Biochemist: The target is a GTP-binding protein, or possibly one domain of it: MKKYIVLITGSRSITERDKIFAKLDELLDPHEIETFIEGEAVGVDLISRDWCEINYVHITPMAIPKNYHTLYGKGAGNQRNQDMLNNALSLAKQKDLEVFGIALWDGSSTGTQDMIKRMKKAGINVNITLMGKPKTKRLL

The starting minibinder is: SQATRELMKDPEFRRLDAEYKRLLAEARAVHRRLDQVPGYDPDPAQEGDPDAKGAEEMAELRAVRRQQMYYEEQLARRIAAKKRELAAQQ

This is the structural model for those sequences.
Amino acid sequence: MKKYIVLITGSRSITERDKIFAKLDELLDPHEIETFIEGEAVGVDLISRDWCEINYVHITPMAIPKNYHTLYGKGAGNQRNQDMLNNALSLAKQKDLEVFGIALWDGSSTGTQDMIKRMKKAGINVNITLMGKPKTKRLL
Amino acid sequence: SQATRELMKDPEFRRLDAEYKRLLAEARAVHRRLDQVPGYDPDPAQEGDPDAKGAEEMAELRAVRRQQMYYEEQLARRIAAKKRELAAQQ
């Protein structure tokens, strides 16, 4: 069975473990995952890491490197997001695998929005799931 | 999951799970040491360079992760098979 690479992004505000697990269970078969690339941020990233450990899925953790805040300021996370995408694409090319993107997004976080844009620009198939508790009711 | 809960009754599955958890802890310990190496640059382009700061720690981490992949494969295959078995019982 040919495997695939998972590239996840998600809002730091999304912390509902059961909802994250249910979505990952819906979208993914652990046996088919070559590696799961996640950014080590609070919320979606770390909870997805827990999901991987429970399901014995190999993890490629990509926290923001310590010097990135000095080098990029507020753009440190965006640069790490680009690093994650580059790593996923490089590994996929090396192993002749596809990349599957997952975004768990509260609808407003800019870091998740930025990563969704990068993944789409790269031609990655992305599942985008709105999640979290809205502060105001949605219009239309 | 139900599949994992049932498999945890099997001594061989428990042995594989315990080894996986040991390797996970080992990888975390190596990563913590790597984070303490002066001048370590986590640039992916420098991965595998024997002269880079932290090269010994990175090589150790790669070795542990290769062992993790073996156990991950063994455990994941058993879970997938158990899930198919449980689904067929419906």
């Amino acid at each position: 069975m040919k495997k695939y690479i998972v590239l996840i992004t998600g809002s730091r505000s999304i912390t509902e473990r059961d909802k994250i697990f249910a979505k990952l269970d819906e979208l993914l078969d652990p046996h088919e995952i070559e590696t799961f690339i996640e950014g080590e941020a609070v919320g979606v990233d770390l909870i997805s890491r827990d999901w991987c450990e429970i399901n014995y899925v190999h993890i490629t953790p990509m926290a923001i490197p310590k010097n990135y805040h000095t080098l990029y300021g507020k753009g440190a996370g965006n640069q790490r997001n680009q690093d994650m995408l580059n790593n996923a694409l490089s590994l996929a090319k090396q192993k002749d695998l596809e990349v599957f993107g997952i975004a768990l997004w509260d609808g407003s976080s800019t870091g998740t929005q930025d990563m969704i844009k990068r993944m789409k620009k790269a031609g990655i198939n992305v599942n985008i799931t709105l999640m979290g508790k809205p502060k105001t009711k949605r219009l239309l | 999951s139900q599949a994992t809960r049932e498999l945890m009754k099997d001594p061989e599955f428990r042995r594989l799970d315990a080894e996986y958890k040991r390797l996970l802890a080992e990888a975390r310990a190596v990563h913590r040491r790597l984070d303490q190496v002066p001048g370590y640059d986590p640039d992916p382009a420098q991965e595998g360079d024997p002269d880079a700061k932290g090269a010994e720690e990175m090589a150790e981490l790669r070795a542990v992760r290769r062992q993790q992949m073996y156990y991950e494969e063994q455990l994941a295959r058993r879970i997938a098979a158990k899930k198919r078995e449980l689904a067929a019982q419906q």

Every structure and binding outcome here comes from prediction, and nothing is measured.

Tell me whether changing the binder's glutamate 72 to glutamine strengthens or weakens its hold on the target.

Structural biologist: It is predicted to weaken it greatly. Glu72, in the third helix, rests against target Tyr56 and His58 and hydrogen-bonds to the histidine. With glutamine, the binder has no reliable placement. The two side chains are nearly the same size, which suggests that the carboxylate matters.

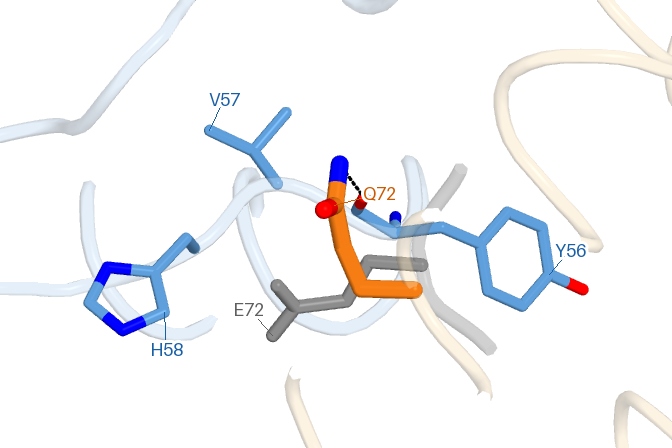
Glutamate 72 to glutamine, with the old side chain in gray, the new one in orange, and target Tyr56, Val57 and His58 in blue. Here and below, any dashes link polar atoms that lie close in one sampled model; the text counts only contacts that most of the models share.

Biochemist: What is the net effect of glutamate 72 to valine?

Structural biologist: A large predicted loss. No convincing complex emerges. Valine is short and nonpolar, so it cannot replace the hydrogen bond to target His58, a likely reason for the drop.

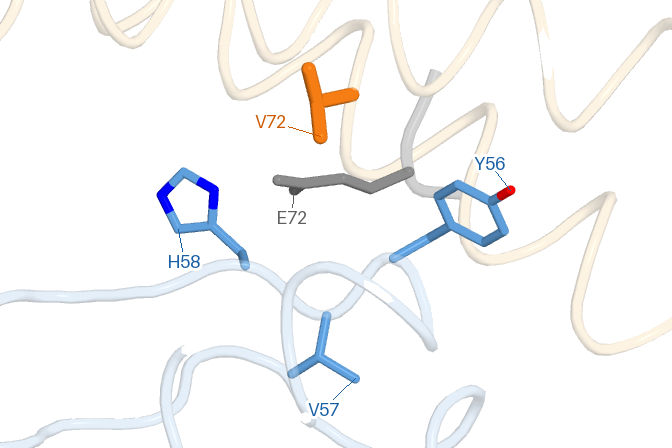
Glutamate 72 to valine, overlaid on the earlier pose, with target Tyr56, Val57 and His58.

Biochemist: Is arginine 65 to alanine an upgrade?

Structural biologist: Yes, a predicted upgrade. Arg65, in the third helix, lies against target His58. Alanine only grazes it, while binder Tyr20 gains contact with target Glu53. Removing a long, charged side chain may let the helices settle better, though the contacts don't establish that. This becomes the parent sequence, on which further mutations are made.

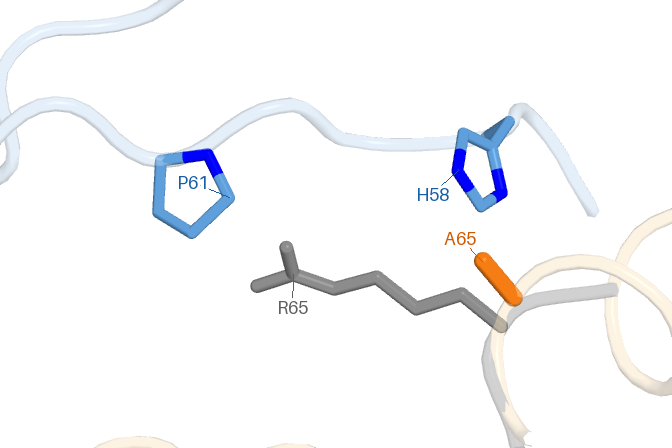
Arginine 65 to alanine, with target His58 and Pro61.

Biochemist: Can phenylalanine 13 to valine be regarded as beneficial?

Structural biologist: No, it is predicted to be highly detrimental. Phe13, in the second helix, sits against target Tyr56, and with valine the binding arrangement becomes uncertain. A small branched side chain probably cannot reach as far or cover the tyrosine as an aromatic ring does.

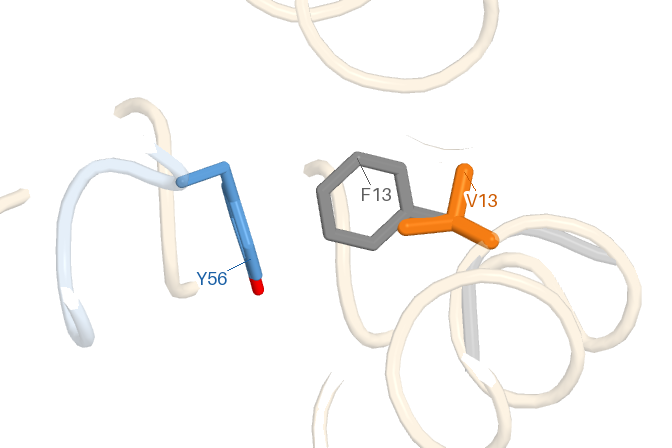
Phenylalanine 13 to valine, overlaid on the earlier pose, with target Tyr56.

Biochemist: Tell me whether aspartate 17 to valine does better or worse than the parent sequence.

Structural biologist: Much worse in the prediction. Asp17, a helical turn from Phe13, touches target Tyr56 and hydrogen-bonds to it. Valine's side chain cannot make that bond, which may be why the variant has no dependable placement.

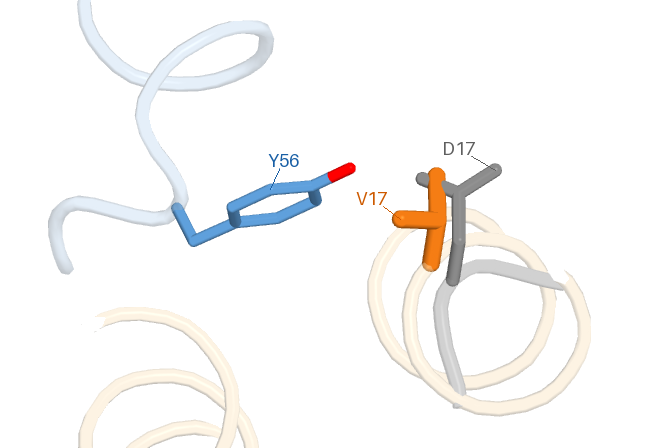
Aspartate 17 to valine, overlaid on the earlier pose, with target Tyr56.

Biochemist: What does leucine 24 to phenylalanine do to binding overall?

Structural biologist: It brings a large computed loss. Leu24, in the second helix, lies against target Glu53. The variant gives no trustworthy complex to inspect, but I suspect the rigid ring is too bulky for that space.

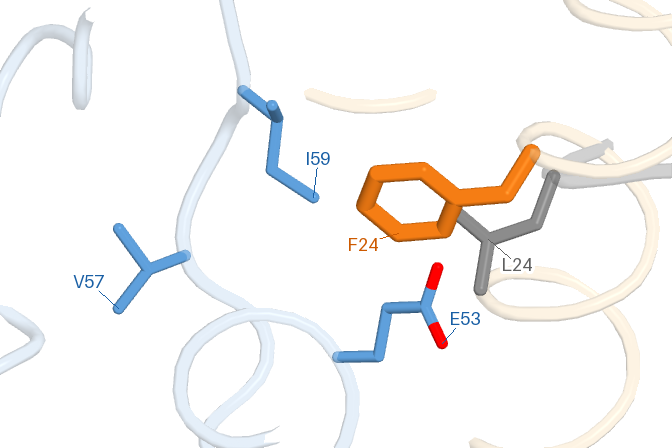
Leucine 24 to phenylalanine, overlaid on the earlier pose, with target Glu53, Val57 and Ile59.

Biochemist: Is aspartate 17 to lysine an upgrade over the parent sequence?

Structural biologist: No, a steep predicted downgrade, with the binder's position left unresolved. Lysine is longer, oppositely charged and unable to accept a hydrogen bond, so it probably cannot reproduce aspartate's interaction with target Tyr56.

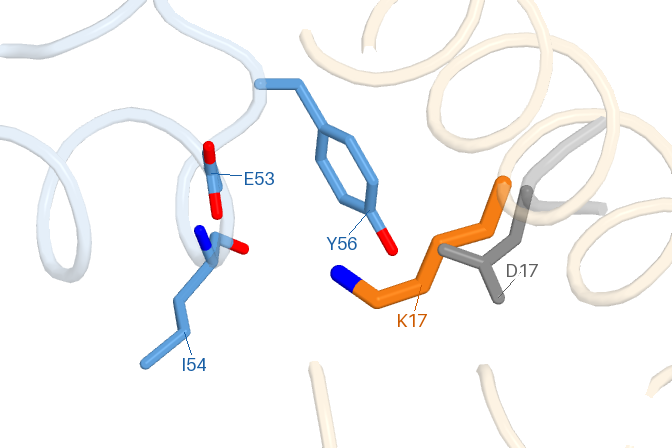
Aspartate 17 to lysine, overlaid on the earlier pose, with target Glu53, Ile54 and Tyr56.

Biochemist: Does glutamate 72 to threonine help engage the target?

Structural biologist: No, it is expected to hurt badly, and no clear binding mode appears. Threonine can hydrogen-bond, but it lacks glutamate's charge and probably its reach toward target His58. Polarity alone seems insufficient.

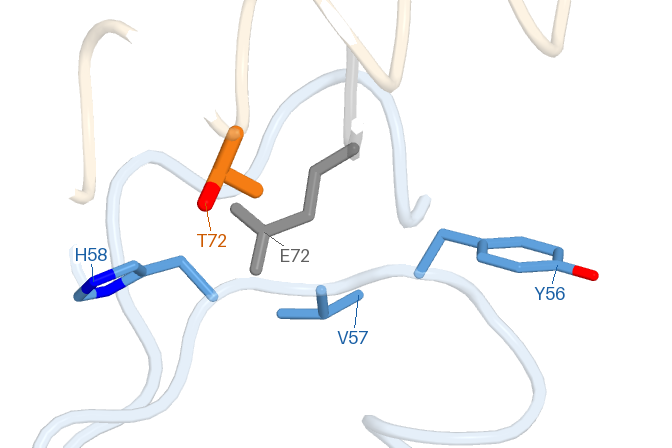
Glutamate 72 to threonine, with target Tyr56, Val57 and His58.

Biochemist: Does the binder fare better or worse after changing aspartate 17 to leucine?

Structural biologist: Predicted binding is far worse, without a credible complex. Leucine branches at the same point as aspartate, but offers target Tyr56 only hydrocarbon. A similar shape apparently cannot make up for the missing hydrogen bond.

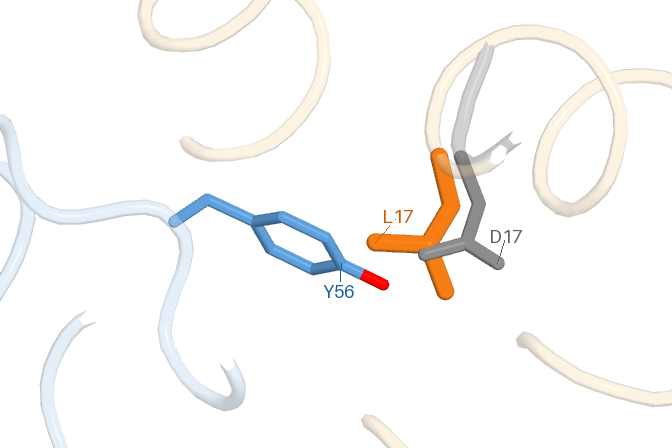
Aspartate 17 to leucine, overlaid on the earlier pose, with target Tyr56.

Biochemist: And the net effect of aspartate 17 to isoleucine?

Structural biologist: A large modelled loss, again with no reliable placement. Like valine, lysine and leucine, isoleucine removes the carboxylate that bonds to target Tyr56, the simplest explanation for all four results.

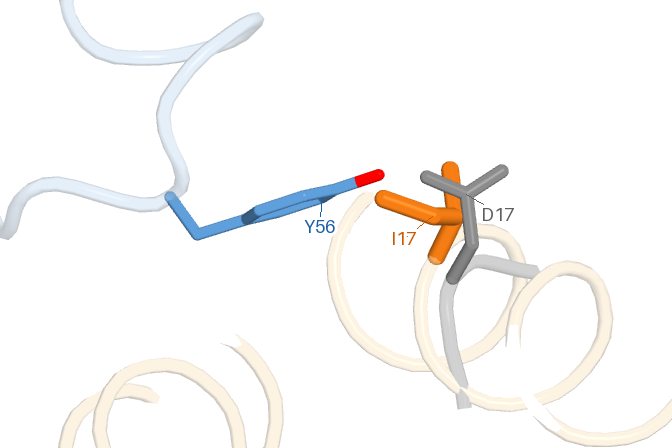
Aspartate 17 to isoleucine, overlaid on the earlier pose, with target Tyr56.

Biochemist: Does alanine 76 to arginine count as an upgrade?

Structural biologist: Yes, a large predicted upgrade. Ala76, in the third helix, hardly reaches target His31. Arginine lies against target Pro30 and Tyr56 and hydrogen-bonds to the Tyr56 backbone. Those additions seem to outweigh having the positive charge of target Lys3 nearby. Elsewhere, binder Tyr20 gains a hydrogen bond to the backbone of target Glu53, while binder Asp17 loses its packing against Tyr56 but keeps its hydrogen bond. Arg76 joins Ala65 in the parent sequence.

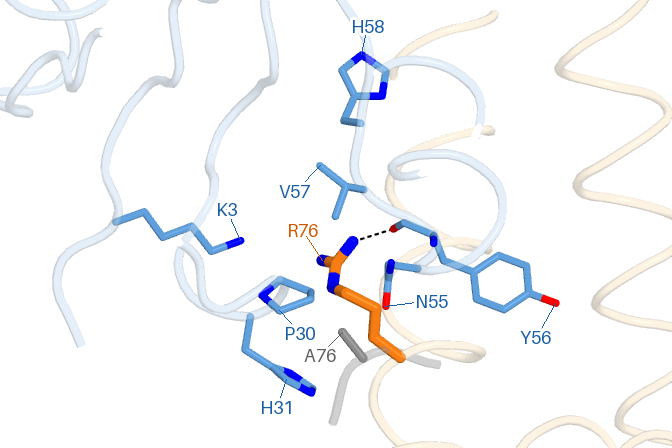
Alanine 76 to arginine, with target residues including Lys3, Pro30, His31 and Tyr56.

Biochemist: Is alanine 27 to tyrosine beneficial?

Structural biologist: No, it is strongly detrimental in the prediction. Ala27, in the second helix, has no consistent target contact, and tyrosine only brushes target Pro61. The binder shifts: its His31 leaves target Pro61, its Pro42 leaves target Tyr68, and its Asp35 loses a backbone hydrogen bond with target Lys66. Accommodating the ring seems to cost more than it adds.

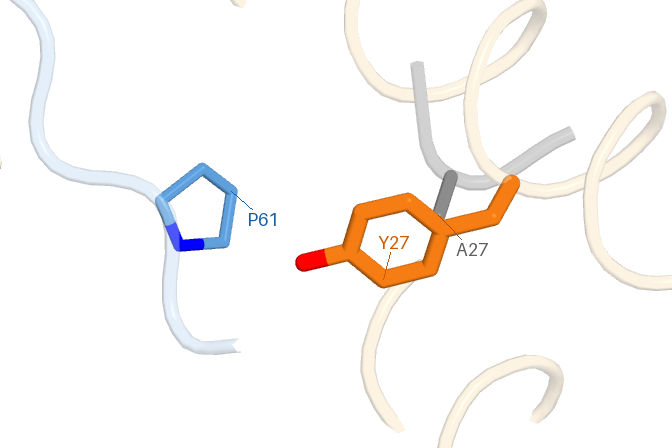
Alanine 27 to tyrosine, with target Pro61.

Biochemist: Tell me whether aspartate 35 to isoleucine comes out better or worse than the parent sequence.

Structural biologist: Better, as modelled. In the parent sequence, this second-helix position makes a backbone-to-backbone hydrogen bond with target Lys66. Isoleucine keeps it and also nestles against target Ala63 and Pro65, a nonpolar patch that plausibly suits it better than a charged group.

Binder Arg28 also gains packing against target Arg49, binder Pro42 meets target Met62, and binder His31 hydrogen-bonds to the backbone of target Ala63. Binder Tyr20 gives up its bond to the backbone of target Glu53. Ile35 is carried forward.

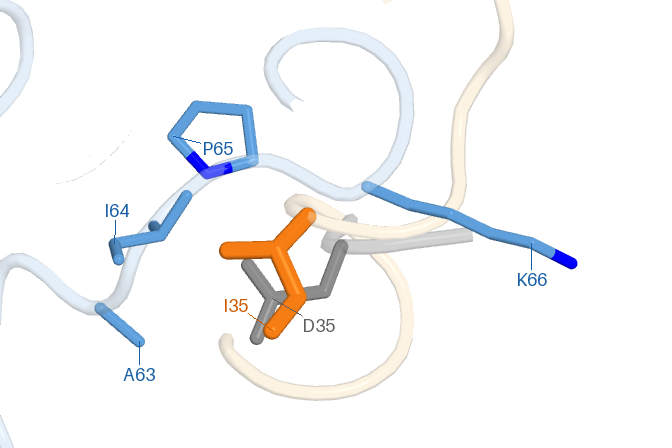
Aspartate 35 to isoleucine, with target Ala63, Ile64, Pro65 and Lys66.

Biochemist: What is the net effect of leucine 24 to lysine?

Structural biologist: Essentially none is predicted. Lysine preserves the contact with target Glu53 and adds a salt bridge to it, while binder Asp41 comes near the like-charged target Asp83. These effects may cancel. A flexible chain seems to fit where phenylalanine's ring does not, but the parent sequence keeps leucine.

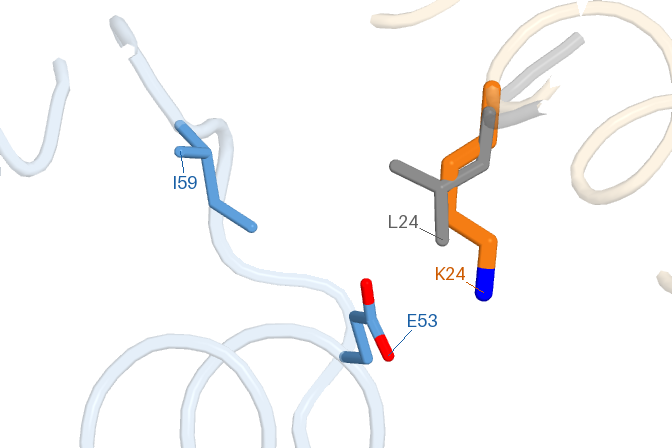
Leucine 24 to lysine, with target Glu53 and Ile59.

Biochemist: Is glutamine 36 to methionine an upgrade?

Structural biologist: No, a predicted sideways move. Either residue at this second-helix position leans against target Lys66. In the binder's loop, Pro42 loses its backbone hydrogen bond to target Asn87, and Pro44 loses contact with that residue. The contacts don't explain why this costs so little. Gln36 stays.

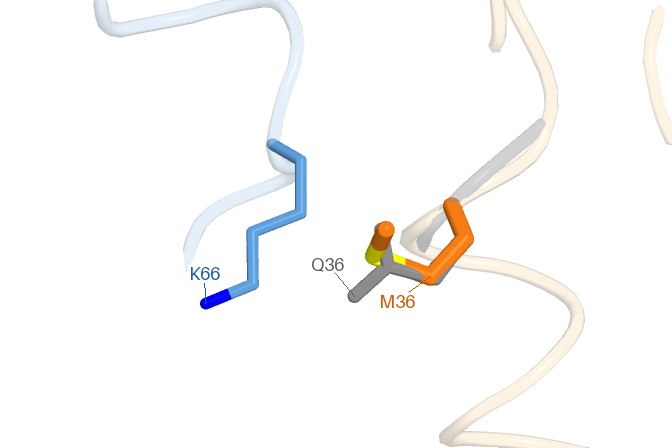
Glutamine 36 to methionine, with target Lys66.

Biochemist: Can glutamate 72 to aspartate be regarded as beneficial?

Structural biologist: No, it is predicted to be detrimental. Aspartate still touches target Tyr56 but loses both packing and hydrogen bonding with target His58. Binder Pro42 also loses its contact with target Met62 and its bond to target Asn87. The charge is unchanged and the side chain one carbon shorter, so this trial suggests that reach matters too. Glu72 stays.

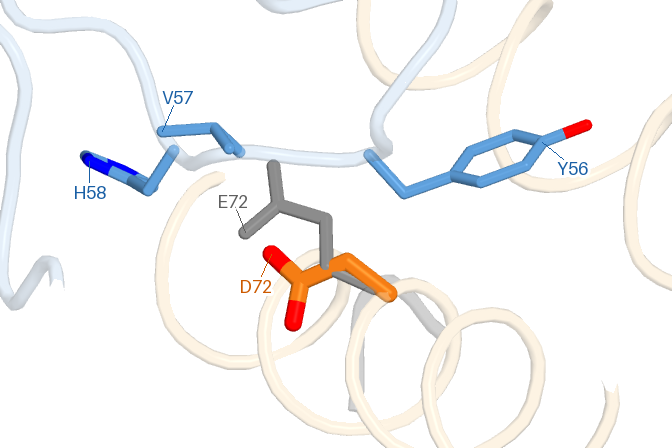
Glutamate 72 to aspartate, with target Tyr56, Val57 and His58.

Biochemist: Which design ranks highest across the trials?

Structural biologist: The one combining arginine 65 to alanine, alanine 76 to arginine and aspartate 35 to isoleucine. It has a confidently modelled interface and is predicted to bind far better than the start: SQATRELMKDPEFRRLDAEYKRLLAEARAVHRRLIQVPGYDPDPAQEGDPDAKGAEEMAELRAVARQQMYYEEQLRRRIAAKKRELAAQQ

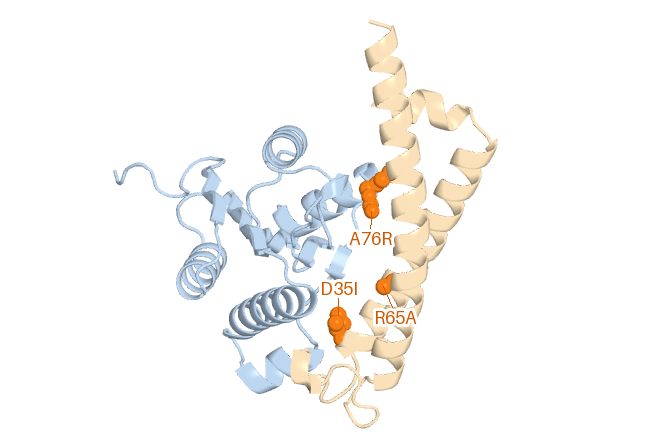
The whole final complex, with the target in pale blue, the binder in pale orange, and binder Ile35, Ala65 and Arg76 as orange spheres.

Biochemist: So what does this target want from a binder?

Structural biologist: The predictions favor surrounding target Tyr56 and His58 with packing and well-placed hydrogen bonds. On the binder, that means an aromatic ring at 13, aspartate at 17, glutamate's charge and length at 72, and arginine at 76 reaching the target backbone. Binder Tyr20, Leu75 and Ile79 also line Tyr56, though no trial tests them. Farther along, the predictions favor hydrophobic isoleucine at 35 against target Ala63 and Pro65, a small residue at 65, and leucine or lysine at 24 beside target Glu53.

They argue against bulky rings at 24 and 27, shrinking 13 to valine, nonpolar or positive residues at 17, and shortening or neutralizing 72.